The binder covered a largely helical surface of an Rpn family recombination-promoting nuclease/putative transposase from Clostridium sp. AF36-4, where hydrophobic side chains lay beside charged ones. All structures and outcomes here come from computed predictions, not from measurements of affinity.

Target sequence: MNQTIFENLPRKMNLISDLFSRVVFRDKEACQDLVRIILGEGYEVTEVTSQYDITNLQYRSVVLDILAETAGEEPIHVEFQISDDDDHMRRVRYCNGSIDTHLLKKGKSYKELPDVYHIYITMNDFIGGGQTVYEIFRTVRDREETYSTQYPVGNGVHELYIMNCRMCIIYISQ

Starting design, a 67-residue minibinder: GYKERIEELLELMEENGDMGNIFYRILLLILRYVYRAMERDPELYEEYSDRWDELYEFRVELLKADQ

This is the structural model for those sequences.
């Protein structure tokens, strides 16, 4: 006998994300507390906008669920990914690129691109690692050595996935 | 009321913050602020009133899952 703890989770997640977008603009503490749980201390949230439109007149436009800014002028993008489409990583890549092109105005140096935090709250563990939190970063691989060595390379992009890992456990344990 | 239930959730999260799944902690945090906003804005509450039971049950499910 299988028992699911969450009834109609996709519908509930859509409701929560919609309501959070409605309240986070009015109550900056909501976003601050979220940032504190995920990124820890040291990221003072100064501005929050929900349903942030990035219009692209030639190519594909995007709408961000939540875009916040720290006192250090670092954007924090929070997005709920509820669908189970098989294109998650490519949609993330396009959205991140759209944010970068939106942030860097014509004539500005690439050095002016700020550190950006992308936080994805997802229902499906499309990475498949069985973990609640994944951090995605760029690495450099030295392919000249006998043993492959990898080390992180900072480019200012901080990408985290917060996944419903419990759903996998629930299915197995029931 | 809702205000008392929110305070109970906050105490539970502080007491068990390192024991809970971070995905559930985020959802409970969001629910706390949604309830707080509805308490302060009767029009927001009325707009979602047909889904109030669903929100309440989701909170209960999250608390059980976090245990």
């Amino acid at each position: 006998m299988n028992q699911t703890i969450f009834e109609n989770l996709p519908r509930k997640m859509n409701l929560i994300s919609d309501l959070f977008s409605r309240v986070v603009f009015r109550d900056k503490e909501a976003c601050q507390d979220l940032v504190r749980i995920i990124l820890g201390e040291g990221y003072e949230v100064t501005e929050v906008t929900s349903q942030y439109d990035i219009t692209n007149l030639q190519y594909r436009s995007v709408v961000l669920d939540i875009l916040a800014e720290t006192a250090g002028e670092e954007p924090i993008h929070v997005e709920f990914q509820i669908s189970d489409d098989d294109d998650h990583m490519r949609r993330v890549r396009y959205c991140n690129g759209s944010i970068d092109t939106h942030l860097l105005k014509k004539g500005k140096s690439y050095k002016e691109l700020p550190d950006v935090y992308h936080i994805y709250i997802t229902m499906n563990d499309f990475i498949g690692g069985g973990q609640t939190v994944y951090e995605i970063f760029r690495t450099v691989r030295d392919r000249e050595e006998t043993y492959s060595t990898q080390y992180p390379v900072g480019n200012g992009v901080h990408e985290l996935y917060i996944m419903n890992c419990r759903m996998c456990i629930i299915y197995i344990s029931q | 009321g809702y205000k008392e239930r929110i305070e109970e959730l906050l105490e539970l999260m502080e007491e068990n913050g390192d024991m809970g799944n971070i995905f559930y902690r985020i959802l409970l945090l969001i629910l706390r602020y949604v309830y707080r906003a509805m308490e302060r804005d009767p029009e927001l509450y009325e707009e979602y009133s047909d889904r109030w039971d669903e929100l309440y049950e989701f909170r209960v499910e999250l608390l059980k899952a976090d245990q």

The binder's second helix laid F23, I26, L29 and I30 against a hydrophobic patch that included target F20, L34, I37 and I121, while its Y33 and R36 met the acidic stretch from target D27 to D33. The third helix ran along target F6, L15 and L19. This was the first working design.

The first mutant, Y48→F with R51→M, underperformed in silico. Without its hydroxyl, binder residue 48 no longer hydrogen-bonded to target D18 and R22, although the ring still touched target L19. Binder M51 lay against target L15 and L19, and the pose shifted. The third helix seemed to need polar groups where it faced these charged residues.

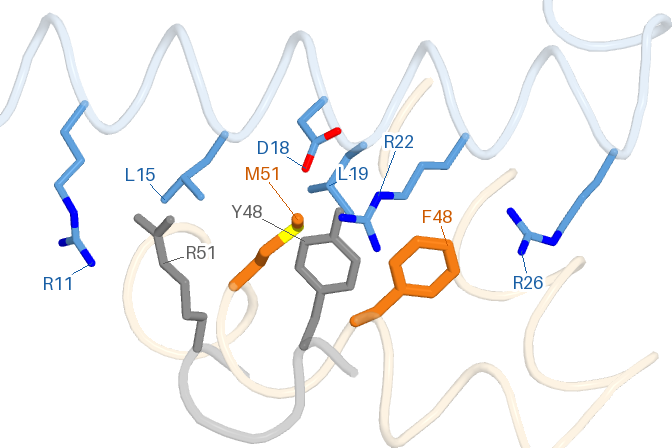
Y48→F and R51→M near target L15, D18, L19 and R22, with old side chains in gray, new ones in orange and target residues in blue. Throughout, dashed lines are the polar contacts of just the one model drawn; a bond that most other predictions lack is treated as absent in the text.

With I26→L and L31→F, the modelled interaction got much weaker. Binder L26, on the second helix, stayed in the hydrophobic patch, trading target L34 for I37 and I121. Binder L31 had rested on target I16, whereas F31 found no steady partner. The ring may have fitted poorly, but neither change was tested alone.

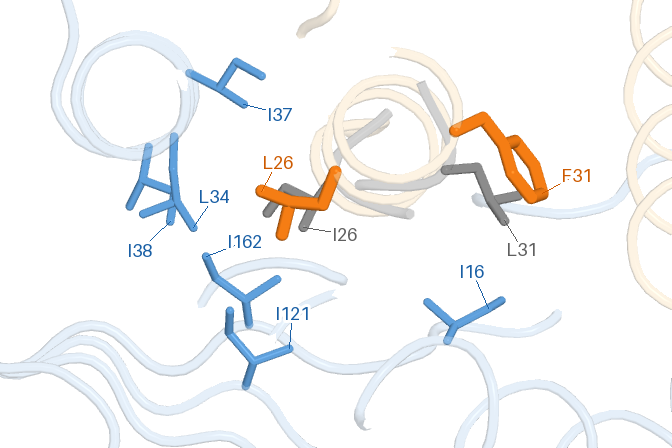
I26→L and L31→F with target I16, L34, I37, I38, I121 and I162.

Combining F23→R with Y33→G was predicted to weaken binding greatly. Binder F23 had nestled among target M13, I121 and M163, and binder Y33 had covered the acidic stretch and hydrogen-bonded to target D33. The mutant could not be placed reliably. Glycine removed that ring and tends to loosen helices, while arginine brought charge to a nonpolar site, and either could have contributed.

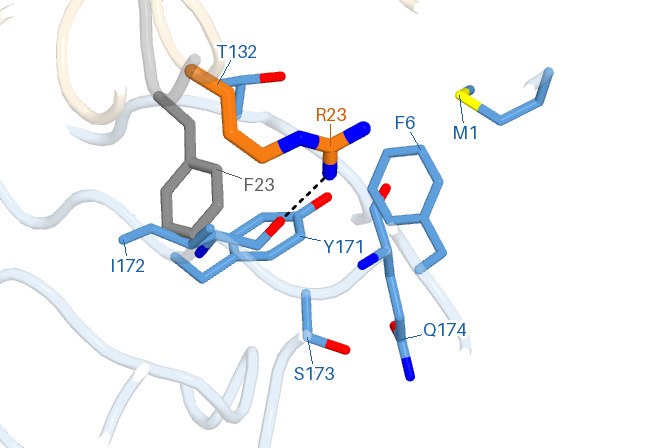
F23→R with target residues including F6, T132, Y171 and I172.

Next came I30→A and V34→T, and predicted binding improved. Binder I30 had touched target I16, F20 and F80, of which alanine kept only F20. Binder T34 retained target L19 and added V23. Elsewhere, binder I26 reached target I121, though binder Y48 lost its hydrogen bond to target R22. A small, helix-favoring residue at 30 perhaps let the second helix settle better, but the gain belonged to the pair. Both changes entered the working design.

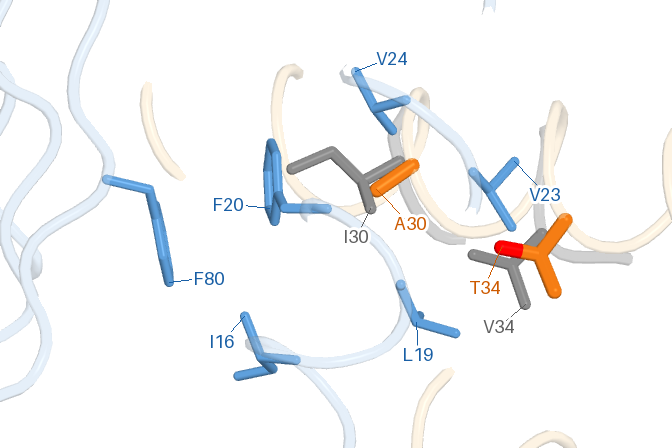
I30→A and V34→T with target I16, L19, F20, V23 and F80.

N21→D with R25→D left predicted binding essentially unchanged. In the loop before the second helix, binder N21 had hydrogen-bonded to target T132 and the backbone of target C165, and aspartate kept neither bond. Binder residue 25 touched target I37 with either charge. The loop's hydrogen bonds appeared dispensable, and the working design stayed as it was.

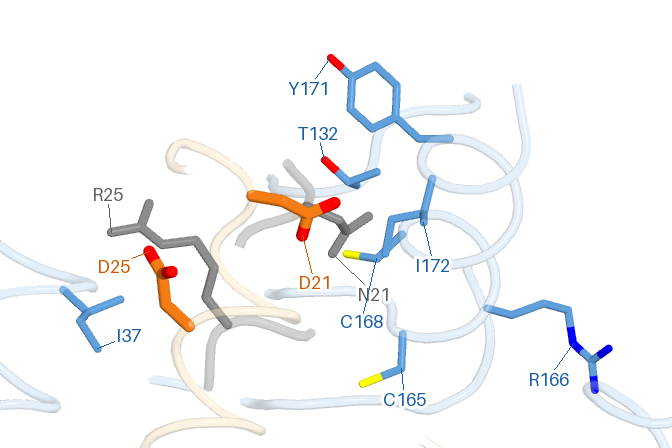
N21→D and R25→D with target I37, T132, C165 and C168.

The mutant carrying N21→V and I26→N underperformed badly in silico. It had no dependable pose from which to read contacts. In the working design, I26 sat among target F20, L34, I38, I121 and I162. Since losing the bonds of binder N21 had just been tolerated, the likelier cause was a polar amide at 26, which is costly to bury without hydrogen-bond partners.

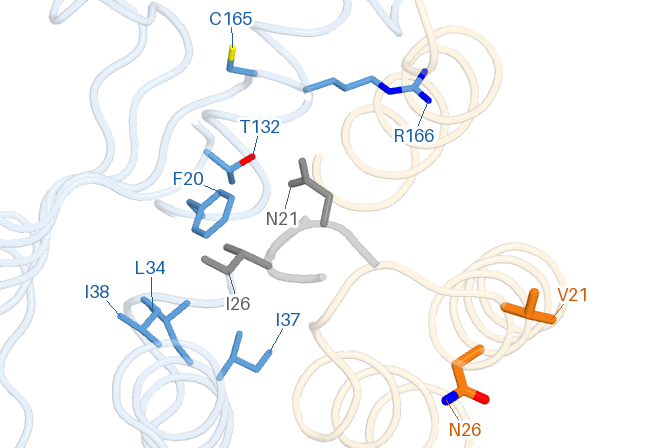
N21→V and I26→N, laid onto the working design's pose, with target F20, L34, I38, T132 and C165.

After Y24→K and R36→H, predicted binding was sharply reduced. On the second helix, Y24 had leaned on target I5 and R36 had formed a salt bridge with target E29. The mutant's placement was too uncertain to show what replaced these contacts. Lysine lacks tyrosine's flat packing face, and histidine is short and mostly neutral, so both interactions may have suffered.

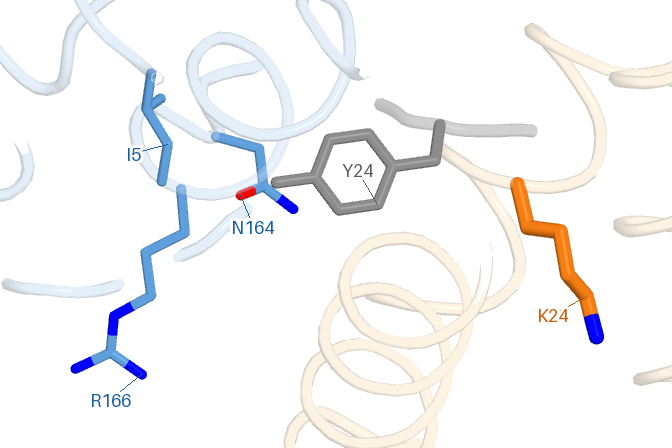
Y24→K with target I5, N164 and R166.

I22→R together with Y33→W made the modelled interaction far weaker. Binder W33 preserved the tyrosine's contacts, including the hydrogen bond to target D33. Binder R22 kept target I37, left T132 and bonded to the backbone of target I38, while neighboring binder F23 lost target M123, I162 and M163. This suggested that the long, charged arginine disturbed packing at the start of the helix, although tryptophan's bulk could also have mattered.

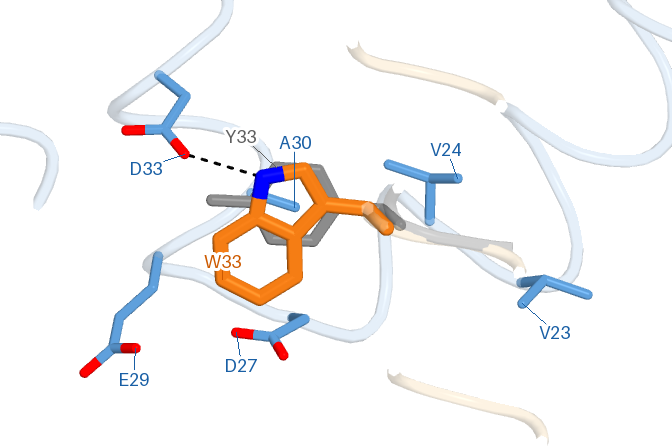
Y33→W with target D27, E29, A30 and D33.

The pair Y33→H and L62→I was predicted to weaken binding. Binder H33 still hydrogen-bonded to target D33, but its smaller ring no longer reached target D27. On the third helix, I62 touched target F6 as leucine had. Binder L29 also lost target L34, and binder E57 lost its salt bridge to target K12. Thinner coverage of the acidic stretch was one plausible cost, and a β-branched residue in the third helix another.

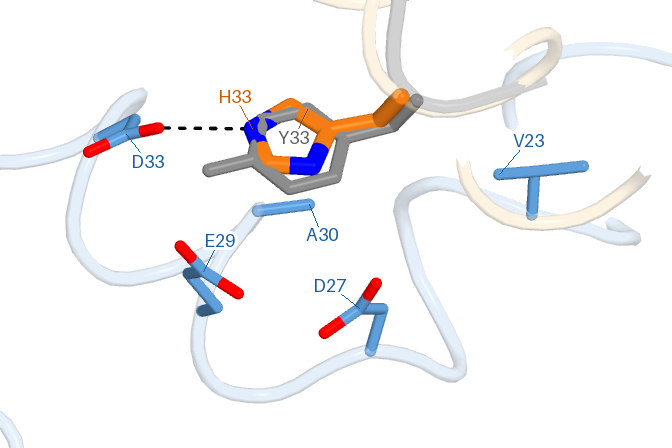
Y33→H with target V23, D27, E29, A30 and D33.

A mutant with D18→L and R51→K performed about as well as the working design in silico. Binder loop residue 18 made no lasting contact in either form. Binder K51 gave up arginine's hydrogen bond to target N14, but kept the contact with target L15 and the salt bridge to target D18 despite a shift in pose. Either long, positive side chain seemed to serve. Neither change was kept.

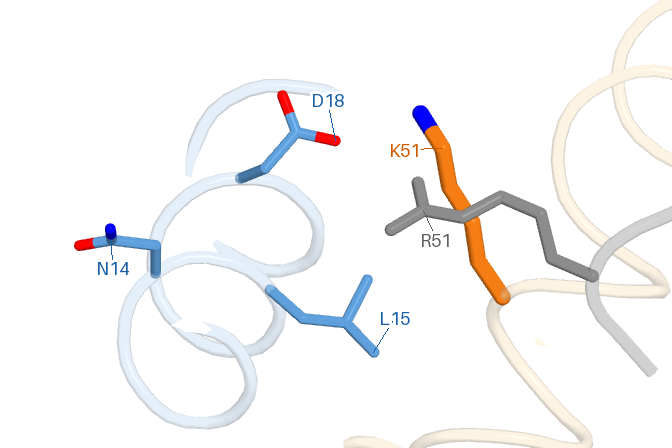
R51→K with target N14, L15 and D18.

With F23→N and R36→Y, the modelled interaction held roughly steady. Binder N23 replaced the ring's broad hydrophobic packing with a hydrogen bond to the backbone of target M163. Binder Y36 lost the salt bridge to target E29, while binder Y48 regained its bond to target R22. The gains may have offset the losses. Neither original side chain looked indispensable, which pointed toward Y33→G and Y24→K as the costlier changes in their earlier pairs. The working design was retained.

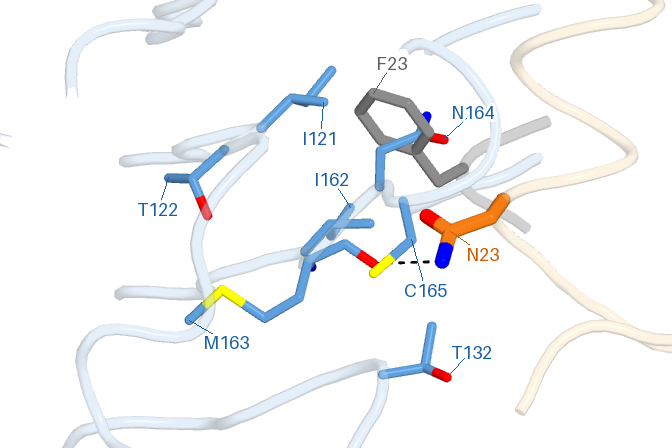
F23→N with target I121, I162, M163 and N164.

R32→M with F58→W greatly reduced predicted binding. Binder residue 32 only grazed target D33 before and after. Binder F58, however, had seated the third helix against target F6, L15, I16 and L19, and tryptophan held none of these in the altered pose. The larger ring probably did not fit that space.

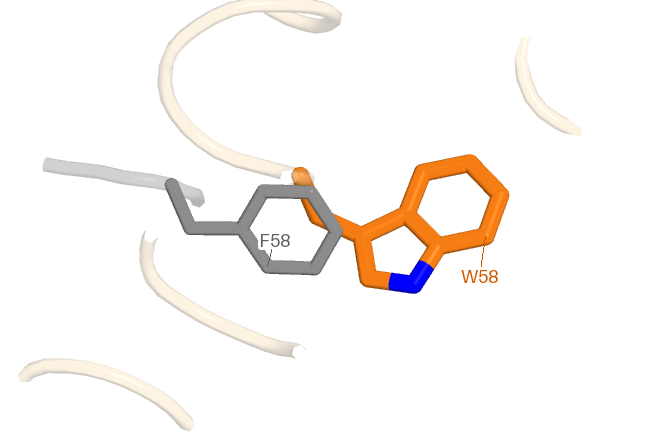
F58→W, with the earlier binder laid onto the new pose.

When I26→E and A37→M were introduced, the modelled interaction became much weaker. No trustworthy arrangement of the complex emerged. Glutamate would have put a charge among the hydrophobic target residues around binder position 26, echoing the asparagine mutant. Binder A37 had touched target V23, so methionine might also have crowded that contact.

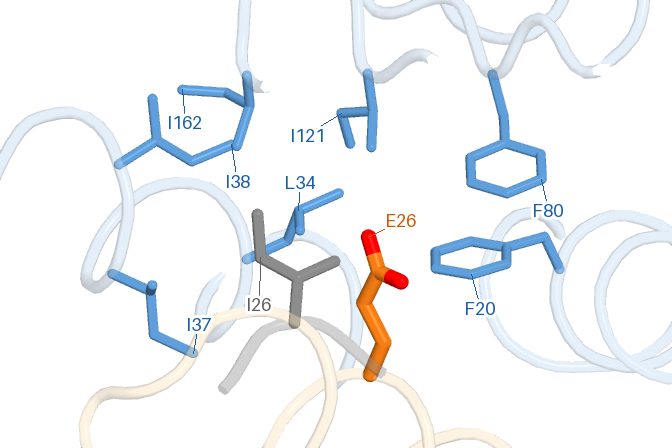
I26→E, laid onto the working design's pose, with target F20, L34, I38, I121 and I162.

The combination of R25→L and L62→M underperformed by a wide margin in silico. Binder L25 still touched target I37, but M62 lost leucine's hold on target F6. The pose moved, and binder Y24 and L27 parted from target I5 and F6, respectively. Flexible methionine may have anchored this end of the target less well, though its effect was not isolated.

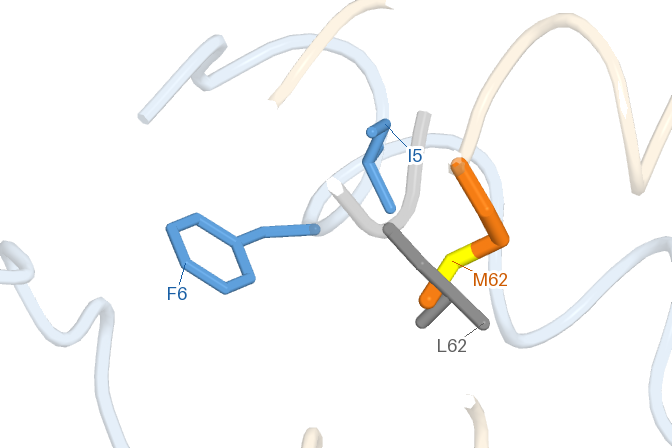
L62→M with target I5 and F6.

R25→V paired with I26→L outperformed the working design in silico. Binder V25 kept target I37, and L26 kept target F20 and I121 while releasing L34, I38 and I162. The binder shifted, bringing its I22 onto target M163 and C168 and its F23 onto target L9. The benefit may have come from this reseating, as the changed residues' own contacts did not explain it. Leucine at 26 had fared poorly alongside L31→F, before positions 30 and 34 changed, so context evidently mattered. Both changes were kept.

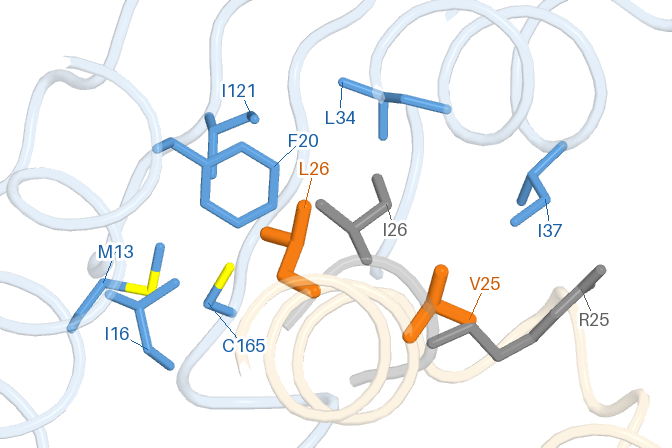
R25→V and I26→L with target M13, I16, F20, L34, I37 and I121.

That mutant was the best design overall. It carried R25→V, I26→L, I30→A and V34→T, its interface was modelled with confidence, and its predicted binding was greatly improved over the start.

Final sequence: GYKERIEELLELMEENGDMGNIFYVLLLLALRYTYRAMERDPELYEEYSDRWDELYEFRVELLKADQ

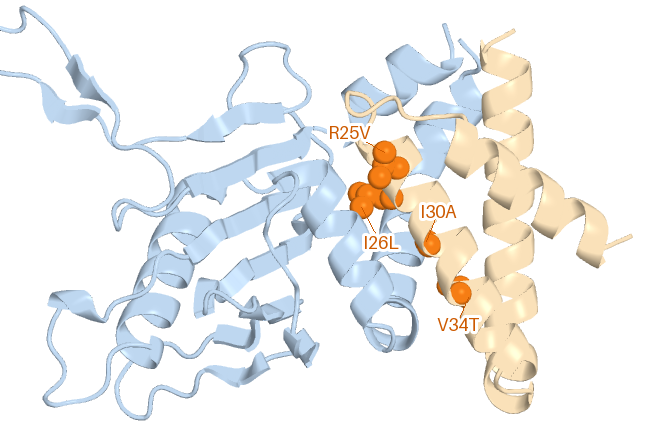
The whole final complex, with the target in pale blue, the binder in pale orange and side chains that differ from the start as orange spheres.

The predictions favored a hydrophobic second helix centered on target F20, with aliphatic side chains at binder positions 26 and 29, and a small A30 paired with T34. Binder I22 and F23 extended this face toward target M163 and M13, and Y24 rested on target I172. At the acidic stretch, they favored tyrosine at binder position 33, which supplied both a ring and a hydrogen bond, with binder R36 and R40 adding salt bridges. On the third helix, they favored Y48 beside target L19 and R22, a positive residue at 51 facing target D18, and F58 and L62 against the hydrophobic surface around target I5.

Binder positions 21, 23, 25 and 36 tolerated some substitutions. The predictions disfavored mutants with polar or charged residues at 26, positive charges at 22 or 24, bulkier rings at 31 or 58, replacements for Y33 or L62, or loss of the polar groups at 48 and 51 together. Because every change came in a pair, each preference for a single position remained an inference.